Antibody Fv substitutions against a DUF6879 domain-containing protein

The target is a DUF6879 domain-containing protein from Streptomycetaceae, possibly a single domain of it. Its binding site is mostly helical and mixes aromatic and aliphatic side chains with several glutamates, an arginine and a lysine.

Target sequence: MSDPLPAAGGTYLDQEAYIADFERRFWNLGSEGFWKLERMQSYDEGDFPSWQALRRGDWEESLRLIEELRTEYEEYYGKISAAGFALHRVRVVERPIAPYIQWELHLLRTKYEYGERVSVLDATEIVGDETGGPLPELCVLGTEAVYVLDYTPAGAPNGAVRHTDPAMVTRARALIRRLHSAGEPLESYFRREVAELPPPRGV

Starting Fv: VH: QITLKESGPTLVKPTQTLTLTCTVSGFSVLVYQMNWIRQPPGKALEWLGVIFFSGTKAYNAAFMSRLTITKDNSKNQVVLTMNNMDPVDTATYYCARLPRGGGLDNEAYWGQGTLVTVSS VL: DIQMTQSPSSLSASVGDRVTITCKASQDVEEYLAWYQQKPGKAPKLLIYDASTRATGVPDRFSGSGYGTDFTFTISSLQPEDIATYFCQQDLAWRKTFGQGTKLEIK

Folding the sequences together gives this model.
Amino acid sequence: MSDPLPAAGGTYLDQEAYIADFERRFWNLGSEGFWKLERMQSYDEGDFPSWQALRRGDWEESLRLIEELRTEYEEYYGKISAAGFALHRVRVVERPIAPYIQWELHLLRTKYEYGERVSVLDATEIVGDETGGPLPELCVLGTEAVYVLDYTPAGAPNGAVRHTDPAMVTRARALIRRLHSAGEPLESYFRREVAELPPPRGV
Amino acid sequence: QITLKESGPTLVKPTQTLTLTCTVSGFSVLVYQMNWIRQPPGKALEWLGVIFFSGTKAYNAAFMSRLTITKDNSKNQVVLTMNNMDPVDTATYYCARLPRGGGLDNEAYWGQGTLVTVSS
Amino acid sequence: DIQMTQSPSSLSASVGDRVTITCKASQDVEEYLAWYQQKPGKAPKLLIYDASTRATGVPDRFSGSGYGTDFTFTISSLQPEDIATYFCQQDLAWRKTFGQGTKLEIK
């Protein structure tokens, strides 16, 4: 289980082309829905206000800015539900929990409350899947596409390799579905592992 | 009823910064891409740029050094900022939701447009 | 950039005539081409998307065809209210590009 998506047969898309392709497909997903695998322990979130507050060391402001997203999320996830598909996310967590991951889990908890199906998986539970190296960053759109997401060394989005071959899309979705089923629901994980953590240091 | 309305100054001096706001009613900029397009008098339409529903931006290379597009999801507004205006930038400016092809987003909605004149 | 070249630049026809306008893309855009009608002082109105699909409420005298680089827009029987400038737009790429327009007049 070392290479779920070989590079052969894929099309490279730079970041703008990837976003355009993604958004052309996203609102037209069928019952198979959206499936995302997050393996990296940190991303550069750019000008996202809550992440910028985290970087300044202002934890209270960071959390307040996440709370401000609730009105937007109510509309966004309401439209997804009305369109008849669901978002699934697997977040792989290494221990000790990194400051970025502690922050992201607060954000993901808010998304979970509005209907995103977030499952948390400890990295020790996927060692068998990672004998050939870390699992890729993946995004699967229904039956139409899978993107192997590319990031700079600093963790900033850097385009994707897209596959549209139905066999590749099916294989990628099956991998993420299996990992999602093996993980813990976000709310349960959050209460057990995150809720009592002190503010992150050295962010 | 879907409406898009451009608002902002109609007269700008050379070197000044233009800021135009597109106020959208009847659909949400949270879930649709929004474009800015301009049309100089008697000339073809020029695409300036897009803000994707995710908030990612992309610009026409000819304008990217002086162009910024932002949005406020809570106000359902999209904002165009264009620095260092020149008389050749005189045009009617439109915000628009354009069809993306191959999907559910197969409609187009344009604002009525606003003529911006750049002269001293 | 994908450049869109329309032909003719202007056109004069009588009521009831069949009118044909062509659009050529500098690169393959598959079926991702739209046709617009623009009357003086007004914003463009979408007539055709995906090369051949009429937008909602558009009369069936308007049609489009083509794939790849060569596209055709047809008005099967010209009406007085069809006086306008018509132009194509490719939407395959995230960067949109427009044809220069065809001004249609009634004889």

Binder residues carry H: or L: for the heavy or light chain, and target residues have no prefix. Numbering is sequential along each chain and follows no antibody scheme. All structures and effects on binding are computed predictions, not measurements. Each variant is built on, and compared with, the best design so far, called the parent sequence.

1. H:Ser28His, H:Leu104Met and L:Trp94Val come together. The serine hydrogen-bonds to Glu75, the leucine rests against Asn28, and the tryptophan covers Glu16, Ala17 and Ala20. The set leaves the predicted hold on the target looser, and the parent sequence stays. The variant cannot be placed reliably on the target, and the loss cannot be assigned to any one substitution.

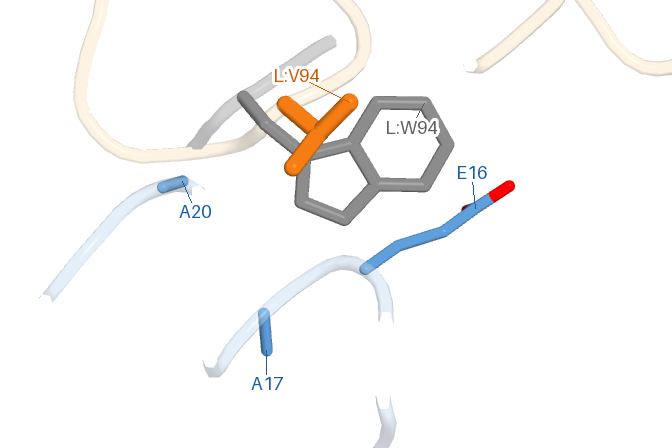
L:Trp94Val beside Glu16, Ala17 and Ala20, with the old side chain gray, the new one orange and target residues blue. Only one of the repeated predictions is pictured each time, with dashes for its possible hydrogen bonds; the description keeps to bonds found in a majority of the models.

2. H:Phe53Met replaces a CDR-H2 ring that lies against Phe22, Glu23, Phe26 and Trp27, at a position with a backbone hydrogen bond to Glu23. Predicted binding worsens sharply, so phenylalanine stays. No dependable binding geometry emerges. In this parent sequence, the ring may be needed to seat the loop on the aromatic patch.

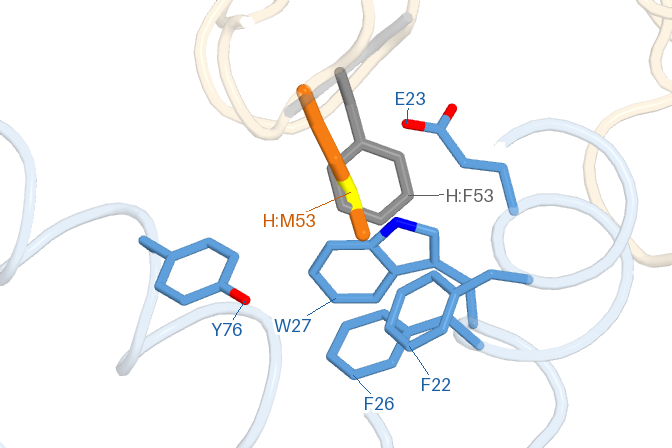
H:Phe53Met with Phe22, Glu23, Phe26, Trp27 and Tyr76.

3. H:Phe52Ile changes the neighbouring ring, which lies across Ile19, Ala20 and Glu23. The modelled complex is likely much looser, and the substitution is dropped. The new contacts are uncertain, but hydrophobicity alone seems insufficient here: a branched side chain probably cannot cover the helix face as a flat ring does.

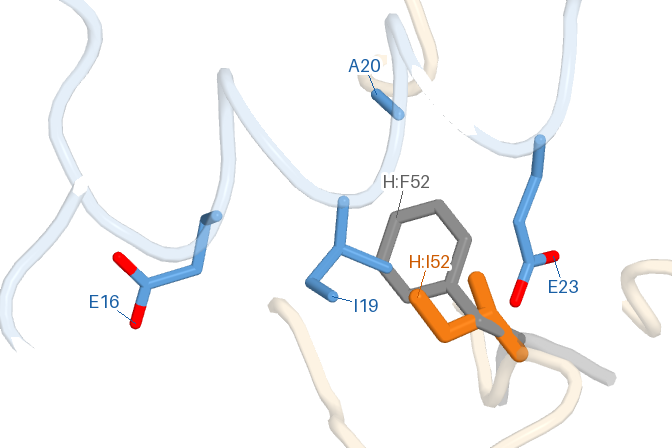
H:Phe52Ile laid onto the parent sequence's pose, near Glu16, Ile19, Ala20 and Glu23.

4. H:Gln33Val alters a CDR-H1 residue that only grazes Glu23. With it in place, the binder is expected to bind far worse, so glutamine remains. The variant has no trustworthy pose, and so faint an original contact hardly explains the loss. Valine may remove a potential polar partner for Glu23 or disturb the surrounding loops.

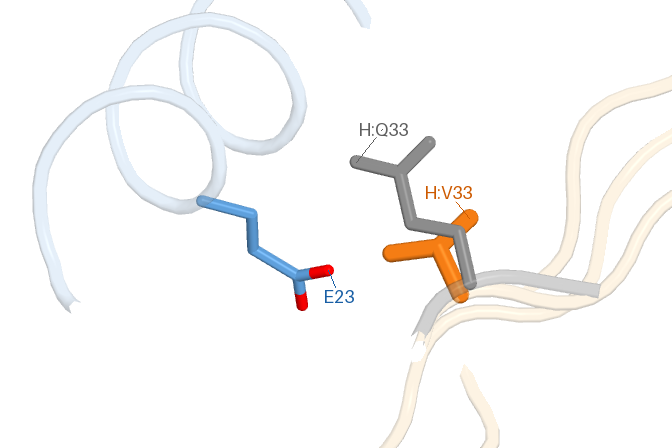
H:Gln33Val laid onto the parent sequence's pose, beside Glu23.

5. H:Phe52Glu puts a carboxylate in place of the ring over Ile19, Ala20 and Glu23. In this variant, the computed association is much weaker, and the parent sequence is kept. Its placement is again unresolved. Glutamate plausibly gives up nonpolar coverage while bringing negative charge near Glu16 and Glu23.

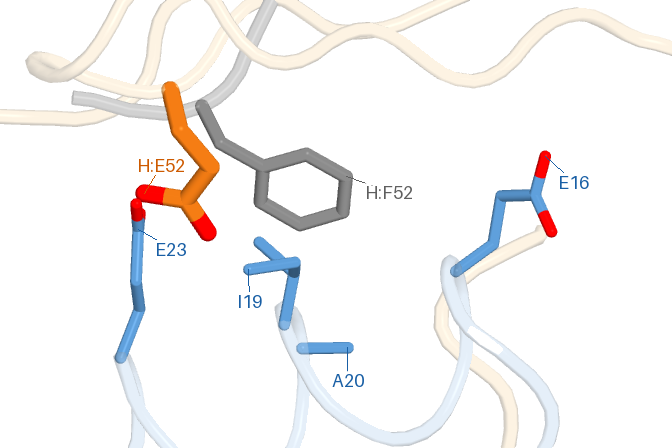
H:Phe52Glu laid onto the parent sequence's pose, near Glu16, Ile19, Ala20 and Glu23.

6. H:Ser54Met replaces a CDR-H2 serine with both side-chain and backbone hydrogen bonds to Glu23. It leaves the predicted hold tighter, and this variant becomes the parent sequence. Methionine keeps the backbone bond and reaches Ile19 and Phe22, while H:Gln33 now hydrogen-bonds to Glu23. H:Phe53 gives up Phe22, and H:Leu104 shifts from Asn28 to Trp27. The gain probably comes from burying nonpolar surface, with the glutamine making up for the lost hydroxyl.

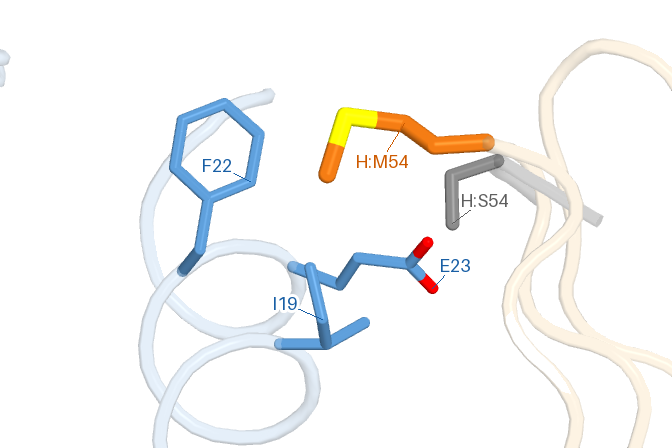
H:Ser54Met with Ile19, Phe22 and Glu23.

7. H:Leu104Ala, L:Tyr32Trp and L:Asp91Ala are combined. The leucine touches Trp27, the tyrosine leans on Arg24, and the aspartate has a backbone hydrogen bond to Arg24. Predicted binding holds about level, and the set is not carried forward. H:Ala104 just brushes Arg24 and Asn28, and neither new light-chain residue keeps a consistent contact. The original contacts may be dispensable, though opposing effects could also cancel.

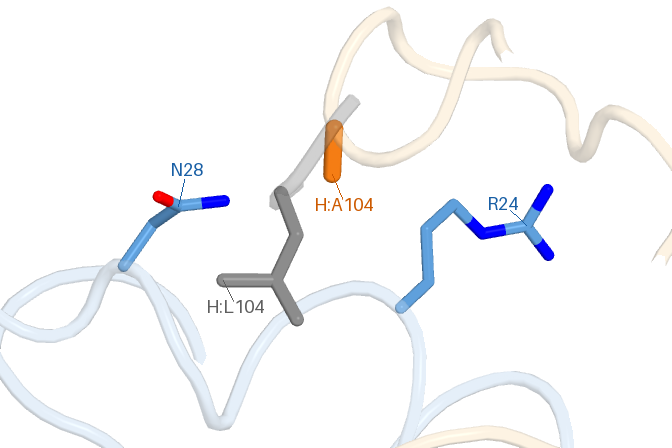
H:Leu104Ala near Arg24 and Asn28, with the old binder laid onto the new pose.

8. H:Thr56Phe enlarges a CDR-H2 residue that sits against Ile19. The modelled complex is likely looser, so threonine stays. Phenylalanine keeps Ile19 and adds Glu16, so lost contact at this position is not the explanation. Perhaps the ring crowds the site or screens the carboxylate from water.

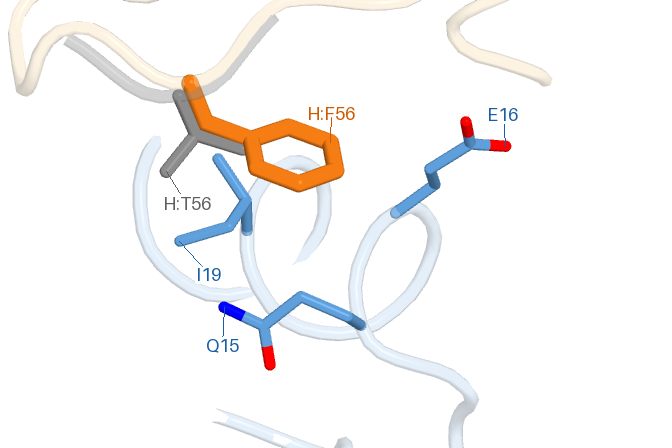
H:Thr56Phe with Gln15, Glu16 and Ile19.

9. H:Val31Ser changes a CDR-H1 residue nestled among Trp27, Tyr76 and Lys79, with a backbone hydrogen bond to Trp27. With serine in place, the binder is expected to bind far worse, and valine is retained. No reliable pose is found. A small polar side chain presumably cannot fill the nonpolar space between those rings and the lysine's carbon chain.

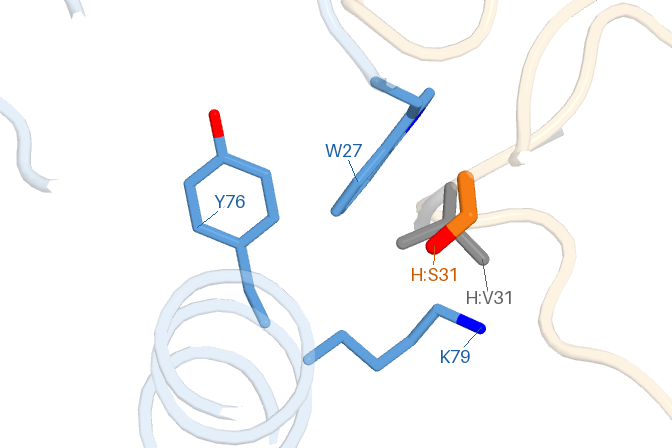
H:Val31Ser with Trp27, Tyr76 and Lys79.

10. H:Ala58Lys puts a long, positive side chain where a methyl group meets Glu16. In this variant, the computed association is much weaker, so alanine stays. A salt bridge looks reasonable on paper, but the complex is too uncertain to show one. There may simply be too little room for lysine.

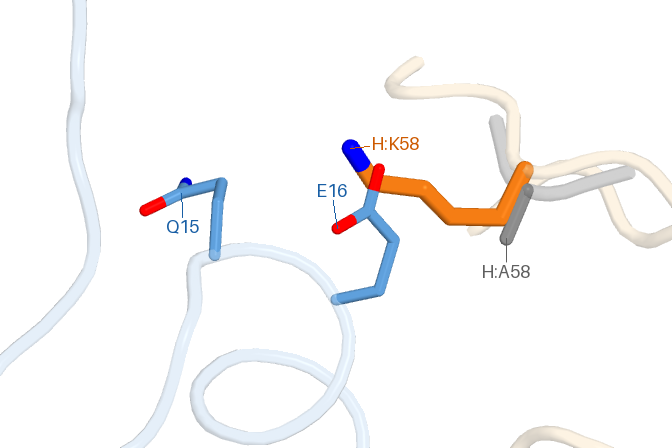
H:Ala58Lys laid onto the parent sequence's pose, near Gln15 and Glu16.

11. H:Phe52Trp, H:Thr56Ala and H:Gly103Asn come together. The phenylalanine covers Ile19, Ala20 and Glu23, the threonine meets Ile19, and the glycine skims Arg24, Trp27 and Asn28. They leave the predicted hold about as it was, and the parent sequence stands. Tryptophan keeps the ring's contacts and adds Glu16, alanine still meets Ile19, and asparagine grazes Asn28. The hydrogen bonds from H:Gln33 to Glu23 and from L:Leu92 to Arg24 disappear. Set beside isoleucine and glutamate, tryptophan suggests that H:52 needs an aromatic ring, although its effect is not isolated.

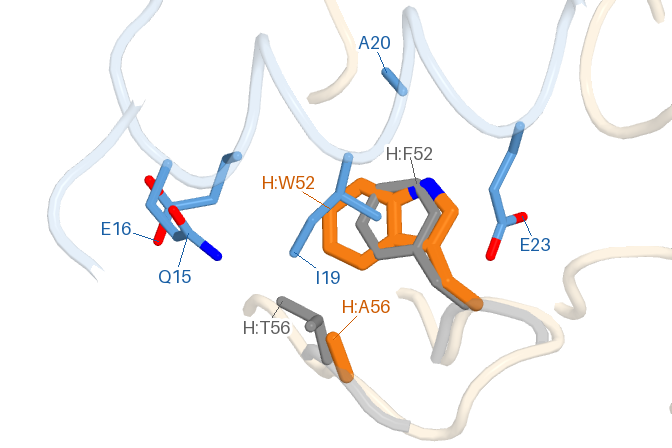
H:Phe52Trp and H:Thr56Ala with Gln15, Glu16, Ile19, Ala20 and Glu23.

12. H:Leu104Ile swaps the CDR-H3 leucine resting on Trp27 for its isomer. Predicted binding improves greatly, giving a new parent sequence. Isoleucine makes only glancing contact with Trp27 and Asn28, so the contacts do not explain the gain. Branching closer to the backbone might steady the loop in a favorable shape.

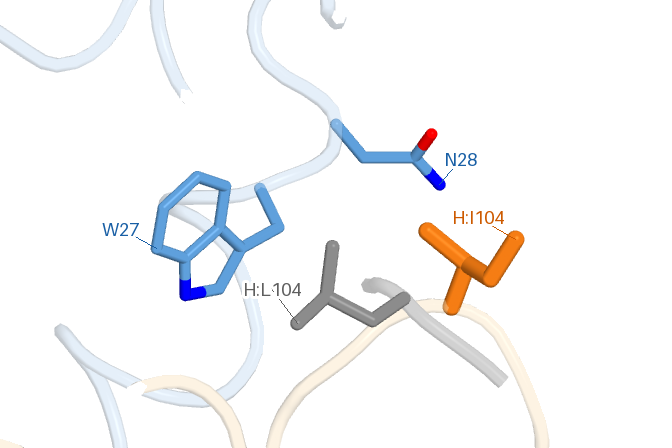
H:Leu104Ile with Trp27 and Asn28.

13. H:Leu30Val shortens a CDR-H1 side chain lying against Glu72 and Glu75. The modelled complex is likely tighter, and the substitution is kept. Valine retains both glutamates, while H:Val31 and H:Phe53 pick up Tyr76. H:Ser28 trades its hydrogen bond to Glu75 for simple contact, and H:Arg100 no longer holds its charge close to Arg24. The smaller residue may let the loops settle nearer the aromatic patch.

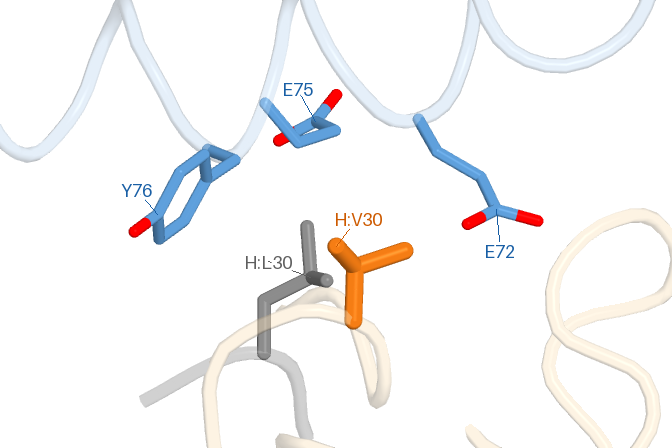
H:Leu30Val with Glu72, Glu75 and Tyr76.

14. H:Phe53Met, H:Gly102Asp and L:Trp94Ala are combined. The phenylalanine contacts Glu23, Phe26, Trp27 and Tyr76, the glycine has no lasting contact, and the tryptophan covers Glu16 and Ala20. With these in place, the binder is expected to bind better, and all are carried forward. Methionine loses Tyr76 but keeps the rest, including the backbone bond to Glu23. Aspartate lies against Arg24 and makes a backbone hydrogen bond to Asn28, which H:Ile104 now contacts too. Alanine still touches Glu16, and L:Arg95 gains a salt bridge to it. H:Arg100 loses its contacts with Arg24 and comes near the similarly charged Lys79. The new polar interactions may drive the gain, but no substitution is isolated. H:Phe53Met alone is strongly unfavorable in variant 2, so its companions or the intervening changes probably offset or remove that cost.

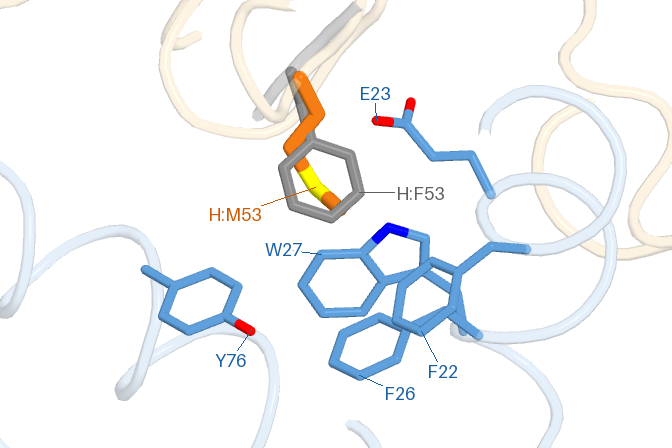
H:Phe53Met in the combined variant, with Phe22, Glu23, Phe26, Trp27 and Tyr76.

The best design overall is variant 14, which is predicted to bind far better than the start and has a confidently modelled interface. It carries H:Leu30Val, H:Phe53Met, H:Ser54Met, H:Gly102Asp, H:Leu104Ile and L:Trp94Ala.

Final Fv: VH: QITLKESGPTLVKPTQTLTLTCTVSGFSVVVYQMNWIRQPPGKALEWLGVIFMMGTKAYNAAFMSRLTITKDNSKNQVVLTMNNMDPVDTATYYCARLPRGDGIDNEAYWGQGTLVTVSS VL: DIQMTQSPSSLSASVGDRVTITCKASQDVEEYLAWYQQKPGKAPKLLIYDASTRATGVPDRFSGSGYGTDFTFTISSLQPEDIATYFCQQDLAARKTFGQGTKLEIK

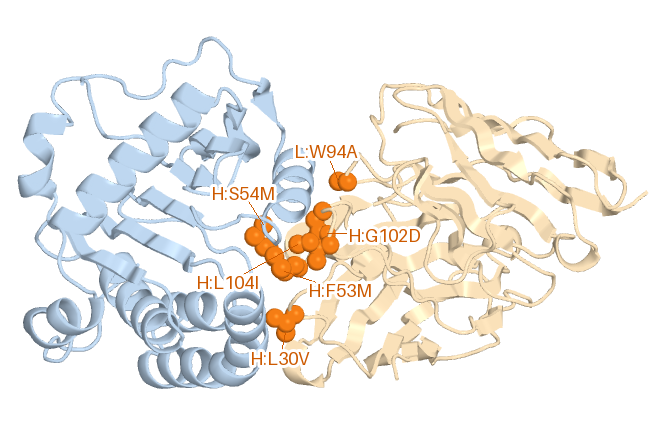
The whole final complex, with the target pale blue, the binder pale orange and side chains that differ from the start as orange spheres.

Against this target, the predictions favor nonpolar coverage of Ile19, Phe22, Phe26, Trp27 and Tyr76 by the heavy chain. That means an aromatic ring at H:52, methionine at H:54 and valine at H:31, with a compact valine next door at H:30. At H:53 they favor a large nonpolar residue, with methionine succeeding only alongside other changes. Around this core, they prefer glutamine at H:33 facing Glu23, isoleucine over leucine at H:104, and small residues at H:56 and H:58. H:Asp102 near Arg24 and Asn28, and L:Ala94 beside the salt bridge from L:Arg95 to Glu16, are supported only as part of a set. The changes to avoid are losing the ring at H:52, putting serine at H:31 or valine at H:33, and adding bulk at H:56 or H:58, even when the added charge looks complementary.